Client: The target is a putative peptidyl-tRNA hydrolase: MANVFDNSSYRDMLKMVFVIRDDLKMTKGEIVSQCCHGAISAYEKSKKYSPDYLKRWLKNGQVKETVKVDNENEMMDIRENATAIGVNYYIVQNDKRQKCNTVLVIGPAPNYMFESLTRSLKPL

The starting nanobody, numbered sequentially like the target, is: AVQLQASGGGFVQPGGSLRLSCAASGFKFSRGGMGWFRQAPGKEREFVSYIRSSSSSTYYADSVKGRFTISRDNSKNTVYLQMNSLRAEDTATYYCAKALVFDPRSYILYKVYWGQGTQVTVSS

Predicted starting complex, target first:
């Protein structure tokens, strides 16, 4: 957190972040499918609850980032932090008999709002 | 303005118990959580425990797991740290904190208010 790049253009640019359950050992196709589902659902939620962020994100390249967590508890901690700061999210569940939370999609939201949410996570 | 009042420190023999309290005032929202950090002379402040306001999820440093229990009393807007099986290495000034966001991977707090410390001394 301490060395945030202080470029106001960067801080206010928007992204959508996908937090992926690396421990589930999903195939590449599964990850793509789950993230596509998540992107559509996060879009629909943002249209209702954060239309200004959504419009700006659509206009400016629809930037997406993928990061990973090693278990469900790590994903739920990030969800609780997102709730605390008021950032929209959506949790993707697979369609297997025993459903799992596979991807947590956050935003779209300004970059500065992710500093406390996903900065510590490794890229996928 | 948020005010945090910690109490319950003191002198205790190894193996003994203490219960710390931290009362919060000037604070009305139920987001984020509260926790405890400690600092021994010549050492950096280190994480002890945290409890989330909404989910009541609890987190502990490895060095205190099984010995310390964090809890809340919503009616008094107070968090407690029950410290059992105390050891000489638990000697420190204990600080309570209120924070909007807690990252359990790094133990970093965001948007934090700190209370005054209370001294815990474990000595034979």
């Amino acid at each position: 957190m301490a060395n945030v790049f202080d470029n106001s253009s960067y801080r206010d640019m928007l992204k959508m972040v996908f937090v992926i359950r690396d421990d589930l050992k999903m195939t590449k196709g599964e990850i793509v499918s789950q993230c596509c589902h998540g992107a559509i659902s996060a879009y629909e939620k943002s249209k209702k609850y954060s239309p200004d962020y959504l419009k700006r994100w659509l206009k400016n390249g629809q930037v997406k980032e993928t990061v990973k967590v090693d278990n469900e508890n790590e994903m739920m901690d990030i969800r609780e932090n997102a709730t605390a700061i008021g950032v929209n999210y959506y949790i993707v569940q697979n369609d297997k008999r025993q459903k799992c939370n596979t991807v947590l999609v956050i935003g779209p939201a300004p970059n500065y709002m992710f500093e406390s949410l996903t900065r510590s996570l490794k890229p996928l | 303005a948020v005010q945090l009042q910690a109490s319950g420190g003191g002198f205790v023999q190894p193996g003994g118990s203490l219960r710390l309290s931290c009362a919060a005032s000037g604070f009305k929202f139920s987001r984020g959580g509260m926790g405890w950090f400690r600092q021994a002379p010549g050492k950096e402040r280190e994480f002890v425990s945290y409890i989330r306001s909404s989910s009541s999820s609890t987190y502990y440093a490895d060095s205190v797991k099984g010995r310390f229990t964090i809890s809340r009393d919503n009616s008094k807007n107070t968090v407690y740290l029950q410290m059992n099986s105390l050891r000489a290495e638990d000697t420190a000034t204990y600080y309570c904190a209120k924070a909007l966001v807690f990252d359990p991977r790094s133990y970093i707090l965001y948007k934090v208010y700190w209370g005054q410390g209370t001294q815990v001394t474990v000595s034979s």

Consultant: Every structure and effect on binding here is computed, with nothing measured in an assay.

Client: How would changing the binder's Phe102 to Asn affect engagement with the target?

Consultant: It greatly weakens predicted engagement. Phe102, in CDR3, hydrogen-bonds through its backbone to target Asn81, while the variant has no reliable placement. Asparagine has the same backbone, so the ring may matter for shaping the loop. The starting design remains the incumbent.

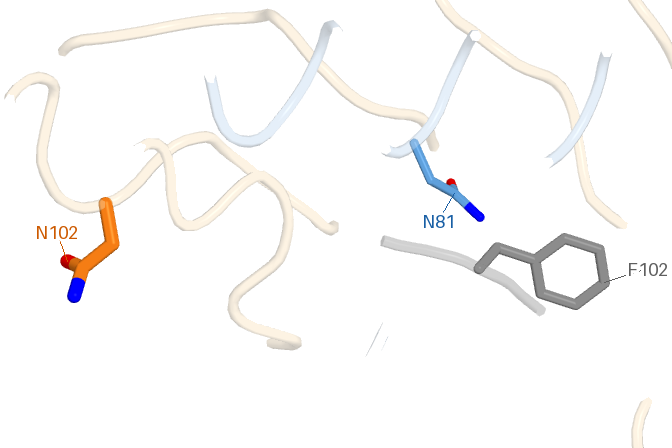
Phe102 to Asn beside target Asn81, with the old side chain gray, the new one orange and target residues blue. Throughout, dashed lines are the polar contacts of just the one model drawn; the text counts only contacts that most of the models share.

Client: Is Arg31 to Glu, together with Val101 to Glu, favourable or unfavourable for binding?

Consultant: Strongly unfavourable, by prediction. Arg31 in CDR1 rests on target Ala84 and hydrogen-bonds to its backbone, while Val101 in CDR3 lies against target Asn81 and Ser116. With the glutamates, no convincing complex emerges. Negative charge plausibly suits this acidic site poorly, but either replacement could be responsible, and neither is kept.

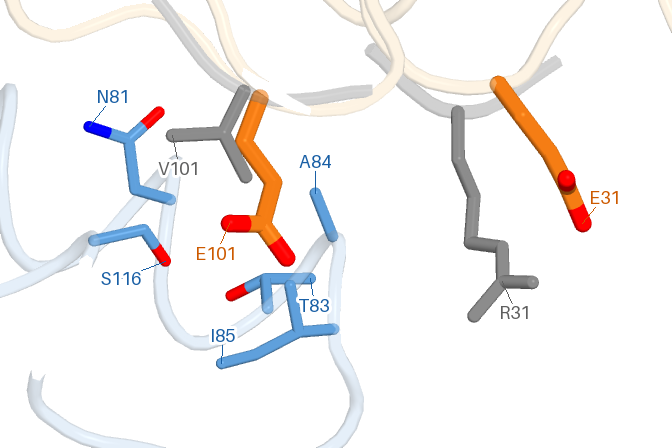
Arg31 to Glu and Val101 to Glu, with target Asn81, Ala84 and Ser116.

Client: Is the Tyr110 to Ala design a stronger binder than the incumbent?

Consultant: No, it is predicted to be far weaker. This CDR3 tyrosine leans on Ser116 in a target helix, and with alanine the binder's position becomes uncertain. A methyl group probably cannot supply the broad packing surface of the ring. Tyr110 stays.

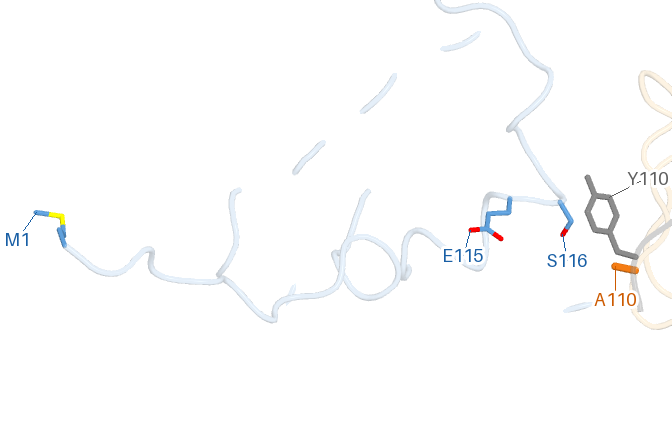
Tyr110 to Ala, with target Glu115 and Ser116.

Client: Would the Arg52 to Gln design bind less well than the incumbent?

Consultant: Yes, it is expected to bind much less well. From CDR2, Arg52 forms salt bridges with target Asp77 and Glu80 and a hydrogen bond to Asn81, all along one helix. Glutamine can hydrogen-bond but is shorter and uncharged, which may be why the design finds no dependable fit. The incumbent stands.

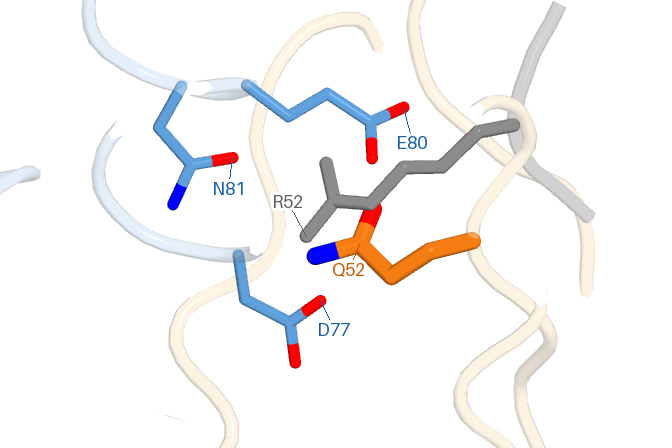
Arg52 to Gln, with target Asp77, Glu80 and Asn81.

Client: How would Arg31 to Phe, combined with Tyr110 to Ala, change engagement?

Consultant: Modelled engagement falls sharply. The original residues touch target Ala84 and Ser116 respectively, and the new pair cannot be placed with confidence. Tyr110 to Ala does comparable harm alone, so this says little about the binder's Phe31. The starting design is still the incumbent.

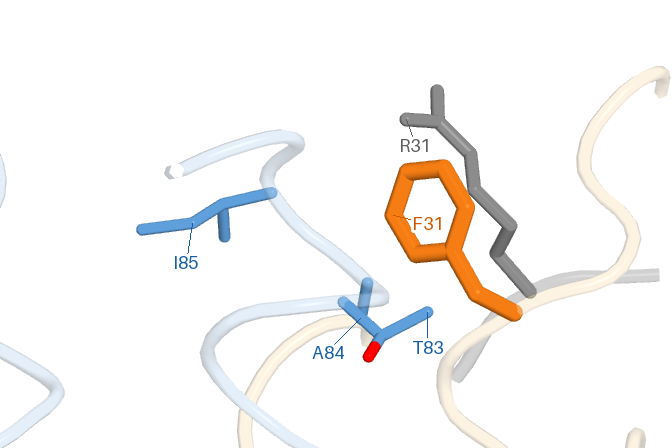
Arg31 to Phe, with target Thr83, Ala84 and Ile85.

Client: Is Arg31 to Phe with Pro104 to Arg favourable or unfavourable?

Consultant: Favourable in the predictions, and this becomes the incumbent. The binder's Phe31 gives up the hydrogen bond to target Ala84 but lies against both Thr83 and Ala84. In CDR3, Pro104 simply rests on target Asp77, whereas Arg104 forms a salt bridge with it, touches Glu74 and hydrogen-bonds to the backbone of Asn73. The binder's Arg105 also gains a salt bridge to target Asp70. Positive charge seems well matched to this acidic patch, though this design alone cannot divide the credit.

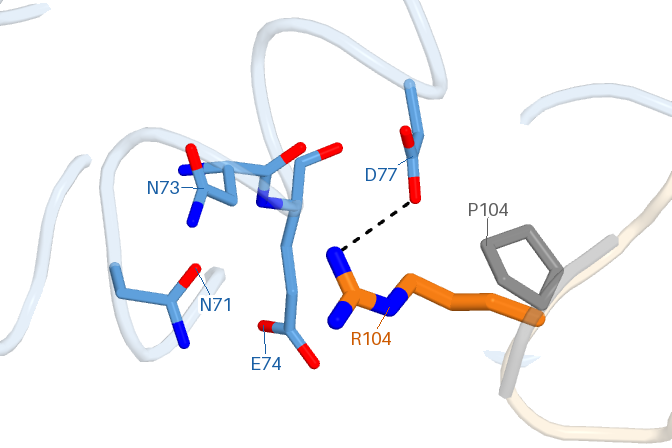
Pro104 to Arg, with target Asn73, Glu74 and Asp77.

Client: Does Tyr59 to Val plus Asp103 to Ser make a stronger binder than the incumbent?

Consultant: No, a much weaker one is predicted. Tyr59 in CDR2 touches and hydrogen-bonds to target Asp77, and Asp103 in CDR3 hydrogen-bonds to target Ser120. The shorter side chains may fail to reach those partners, but there is no trustworthy structure to show which loss matters. Both replacements are dropped.

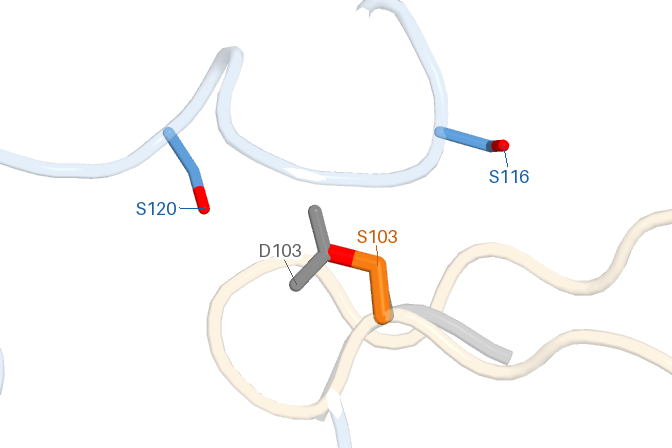
Asp103 to Ser, with target Ser116 and Ser120.

Client: Would a design with Leu100 to Tyr and Phe102 to Ile bind less well?

Consultant: Yes, far less well as modelled. In the incumbent's CDR3, Leu100 sits against target Ala84 and the Phe102 backbone bonds to target Asn81. The variant has no well-defined binding position. Losing the ring at 102 again accompanies a poor result, although the bulkier tyrosine at 100 could also be the cause. The incumbent is unchanged.

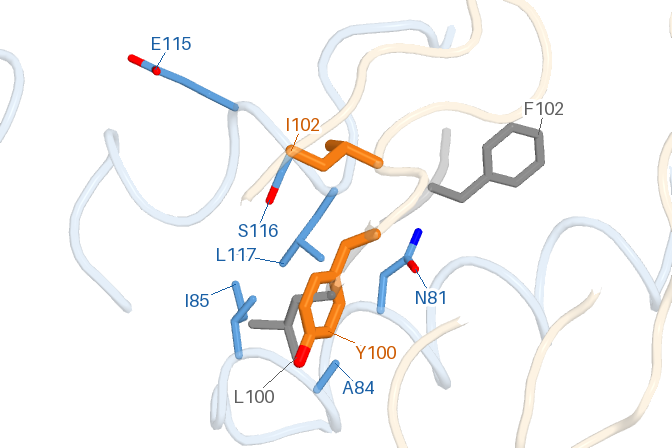
Leu100 to Tyr and Phe102 to Ile, with target Asn81, Ala84 and Ile85.

Client: How would returning Arg104 to Pro change engagement?

Consultant: It weakens computed engagement greatly. Proline cannot make arginine's salt bridge to target Asp77 or donate its hydrogen bond to Asn73, and the complex becomes uncertain. The binder's Phe31 is still present, so this isolates Arg104 as important to the incumbent, and it stays.

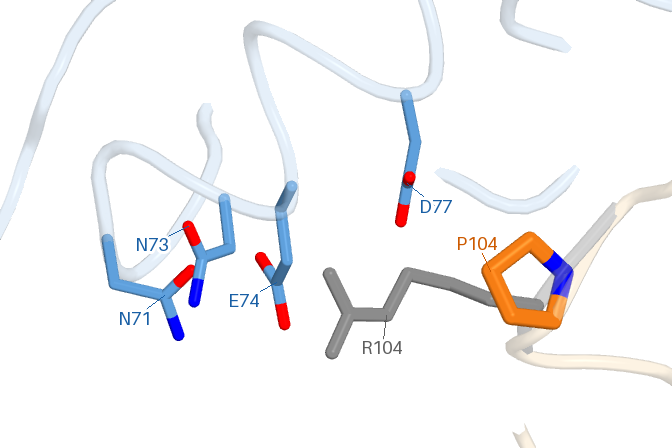
Arg104 to Pro, with target Asn73, Glu74 and Asp77.

Client: Are Ser57 to Arg and Lys111 to Tyr together favourable or unfavourable?

Consultant: Highly favourable for predicted binding, so both join the incumbent. Neither original residue has a consistent contact with the target. Arg57 in CDR2 now forms salt bridges with target Asp77 and Glu80, and Tyr111 in CDR3 lies on the target's hydrophobic Ile85. Meanwhile, the binder's Arg52 loses its bridge to target Glu80, and its Leu100 loses contact with target Ala84. The new interactions apparently outweigh those losses, but neither replacement can be credited alone.

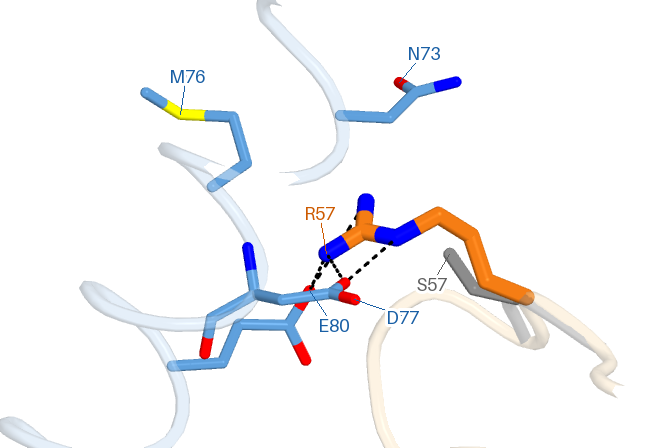
Ser57 to Arg, with target Asn73, Met76, Asp77 and Glu80.

Client: Is the Asp103 to Asn design stronger than the incumbent?

Consultant: No, its predicted binding is far weaker. Asparagine keeps the hydrogen bond to target Ser120, yet the binder's Tyr110 loses its packing against target Glu115 and its bond to that residue's backbone. The local contacts do not explain so large a drop, though the charge may help organise CDR3. Asp103 is retained.

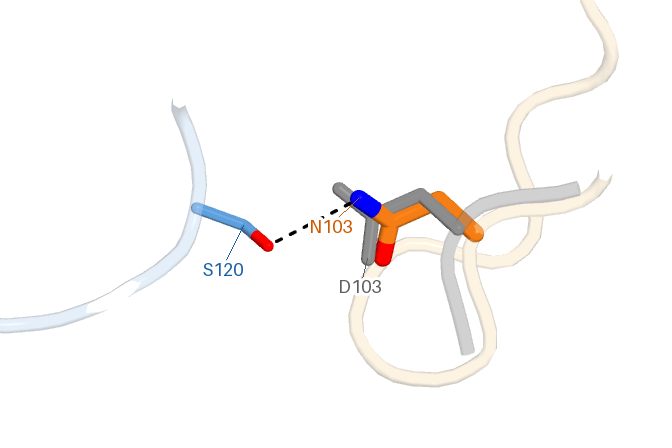
Asp103 to Asn, with target Ser120.

Client: With Arg105 to Tyr and Tyr110 to Gly, would the nanobody bind less well?

Consultant: Yes, the expected loss is large. The binder's Arg105 pairs with target Asp70 and Glu74 and lies along Ser120 and Leu121, while its Tyr110 covers target Glu115 and Ser116. The design removes a charge at one position and the whole side chain at the other, leaving no credible placement. Since alanine at 110 is already damaging, the cost at 105 is unclear. Neither is carried forward.

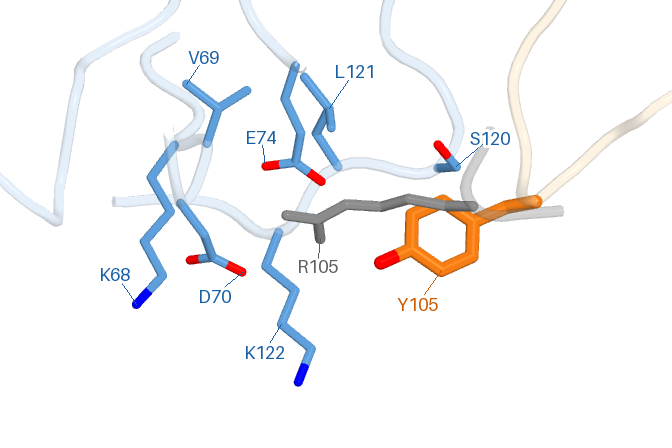
Arg105 to Tyr, with target Asp70, Glu74, Ser120 and Leu121.

Client: What would Arg57 to Thr and Arg104 to Trp do to engagement?

Consultant: They weaken it severely in the prediction. The binder's Thr57 makes no lasting contact where arginine bridges target Asp77 and Glu80. Its Trp104 spreads over target Glu74, Asp77, Ile78 and Leu121 but forfeits the salt bridge to Asp77. Wider packing seems unable to make up for the combined loss of charge pairing, so both arginines remain.

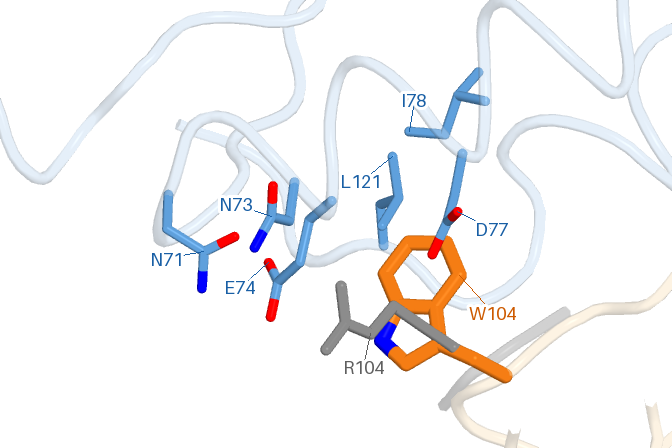
Arg104 to Trp, with target Glu74, Asp77, Ile78 and Leu121.

Client: Is Arg52 to Asn alongside Tyr110 to Asp favourable or unfavourable?

Consultant: Very unfavourable, as computed. The incumbent's Arg52 bridges to target Asp77 and hydrogen-bonds to Asn81, and its Tyr110 rests on target Glu115 and Ser116. No reliable arrangement appears for the variant. Asparagine may be too short, and aspartate may be repelled by target Glu115, but the effects cannot be separated. The incumbent holds.

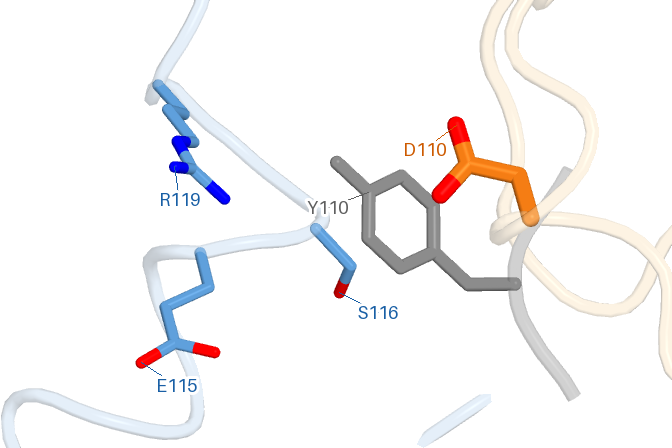
Tyr110 to Asp, with target Glu115, Ser116 and Arg119.

Client: Would the Arg52 to Tyr design bind less well than the incumbent?

Consultant: No, it is predicted to bind better, and it takes over. Tyrosine gives up the salt bridge to target Asp77 but keeps the hydrogen bond to Asn81 and lies across Asp77, Glu80 and Asn81. The backbones of binder Ser54 and Ser55 gain hydrogen bonds to target Glu80, and binder Arg57 now touches target Asn73. With Arg57 supplying charge, position 52 may be better spent on a broad ring, which neither glutamine nor asparagine offers.

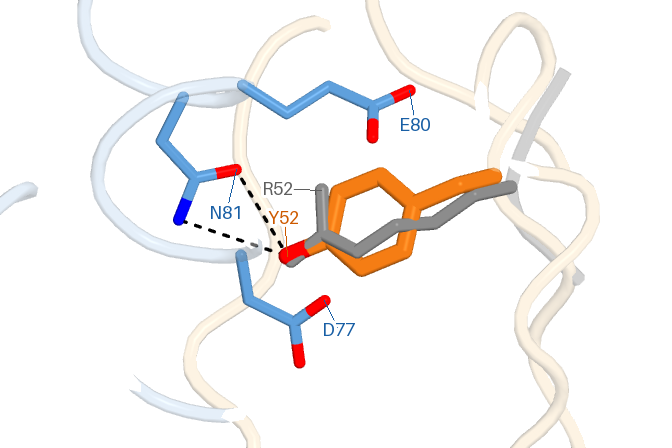
Arg52 to Tyr, with target Asp77, Glu80 and Asn81.

Client: Which design is best overall?

Consultant: The one carrying Arg31 to Phe, Arg52 to Tyr, Ser57 to Arg, Pro104 to Arg and Lys111 to Tyr. Its interface is confidently modelled, and its predicted binding is far better than the start's. Its sequence is: AVQLQASGGGFVQPGGSLRLSCAASGFKFSFGGMGWFRQAPGKEREFVSYIYSSSSRTYYADSVKGRFTISRDNSKNTVYLQMNSLRAEDTATYYCAKALVFDRRSYILYYVYWGQGTQVTVSS

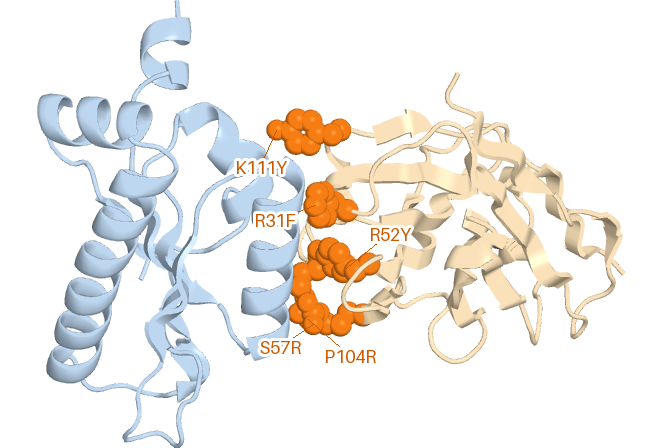
The whole final complex, with the target pale blue, the binder pale orange and side chains that differ from the start as orange spheres.

Client: What does this target want from a binder?

Consultant: The predictions favour positive charge facing the target's Asp70, Glu74, Asp77 and Glu80, supplied by arginines at binder positions 57, 104 and 105. The evidence is most direct for 104.

They also favour aromatic side chains against the target's helices: Tyr52 across target Asp77, Glu80 and Asn81, at least when Arg57 is present, and Tyr110 on target Glu115 and Ser116. The binder's Phe31 and Tyr111 cover target Thr83 to Ile85, although their individual benefits are unproven. Hydrogen bonds complete the modelled interface, from binder Ser54 and Ser55 to target Glu80, binder Tyr59 to target Asp77, the binder's Phe102 backbone to target Asn81, and binder Asp103 to target Ser120.

In the binder, the predictions argue against shrinking Tyr110, removing the ring of Phe102, placing an amide side chain at 52 or 103, or putting proline at 104. Less directly, the paired replacements caution against adding acidic residues at 31 and 101, or trading away the arginines at 57 and 104 for extra packing.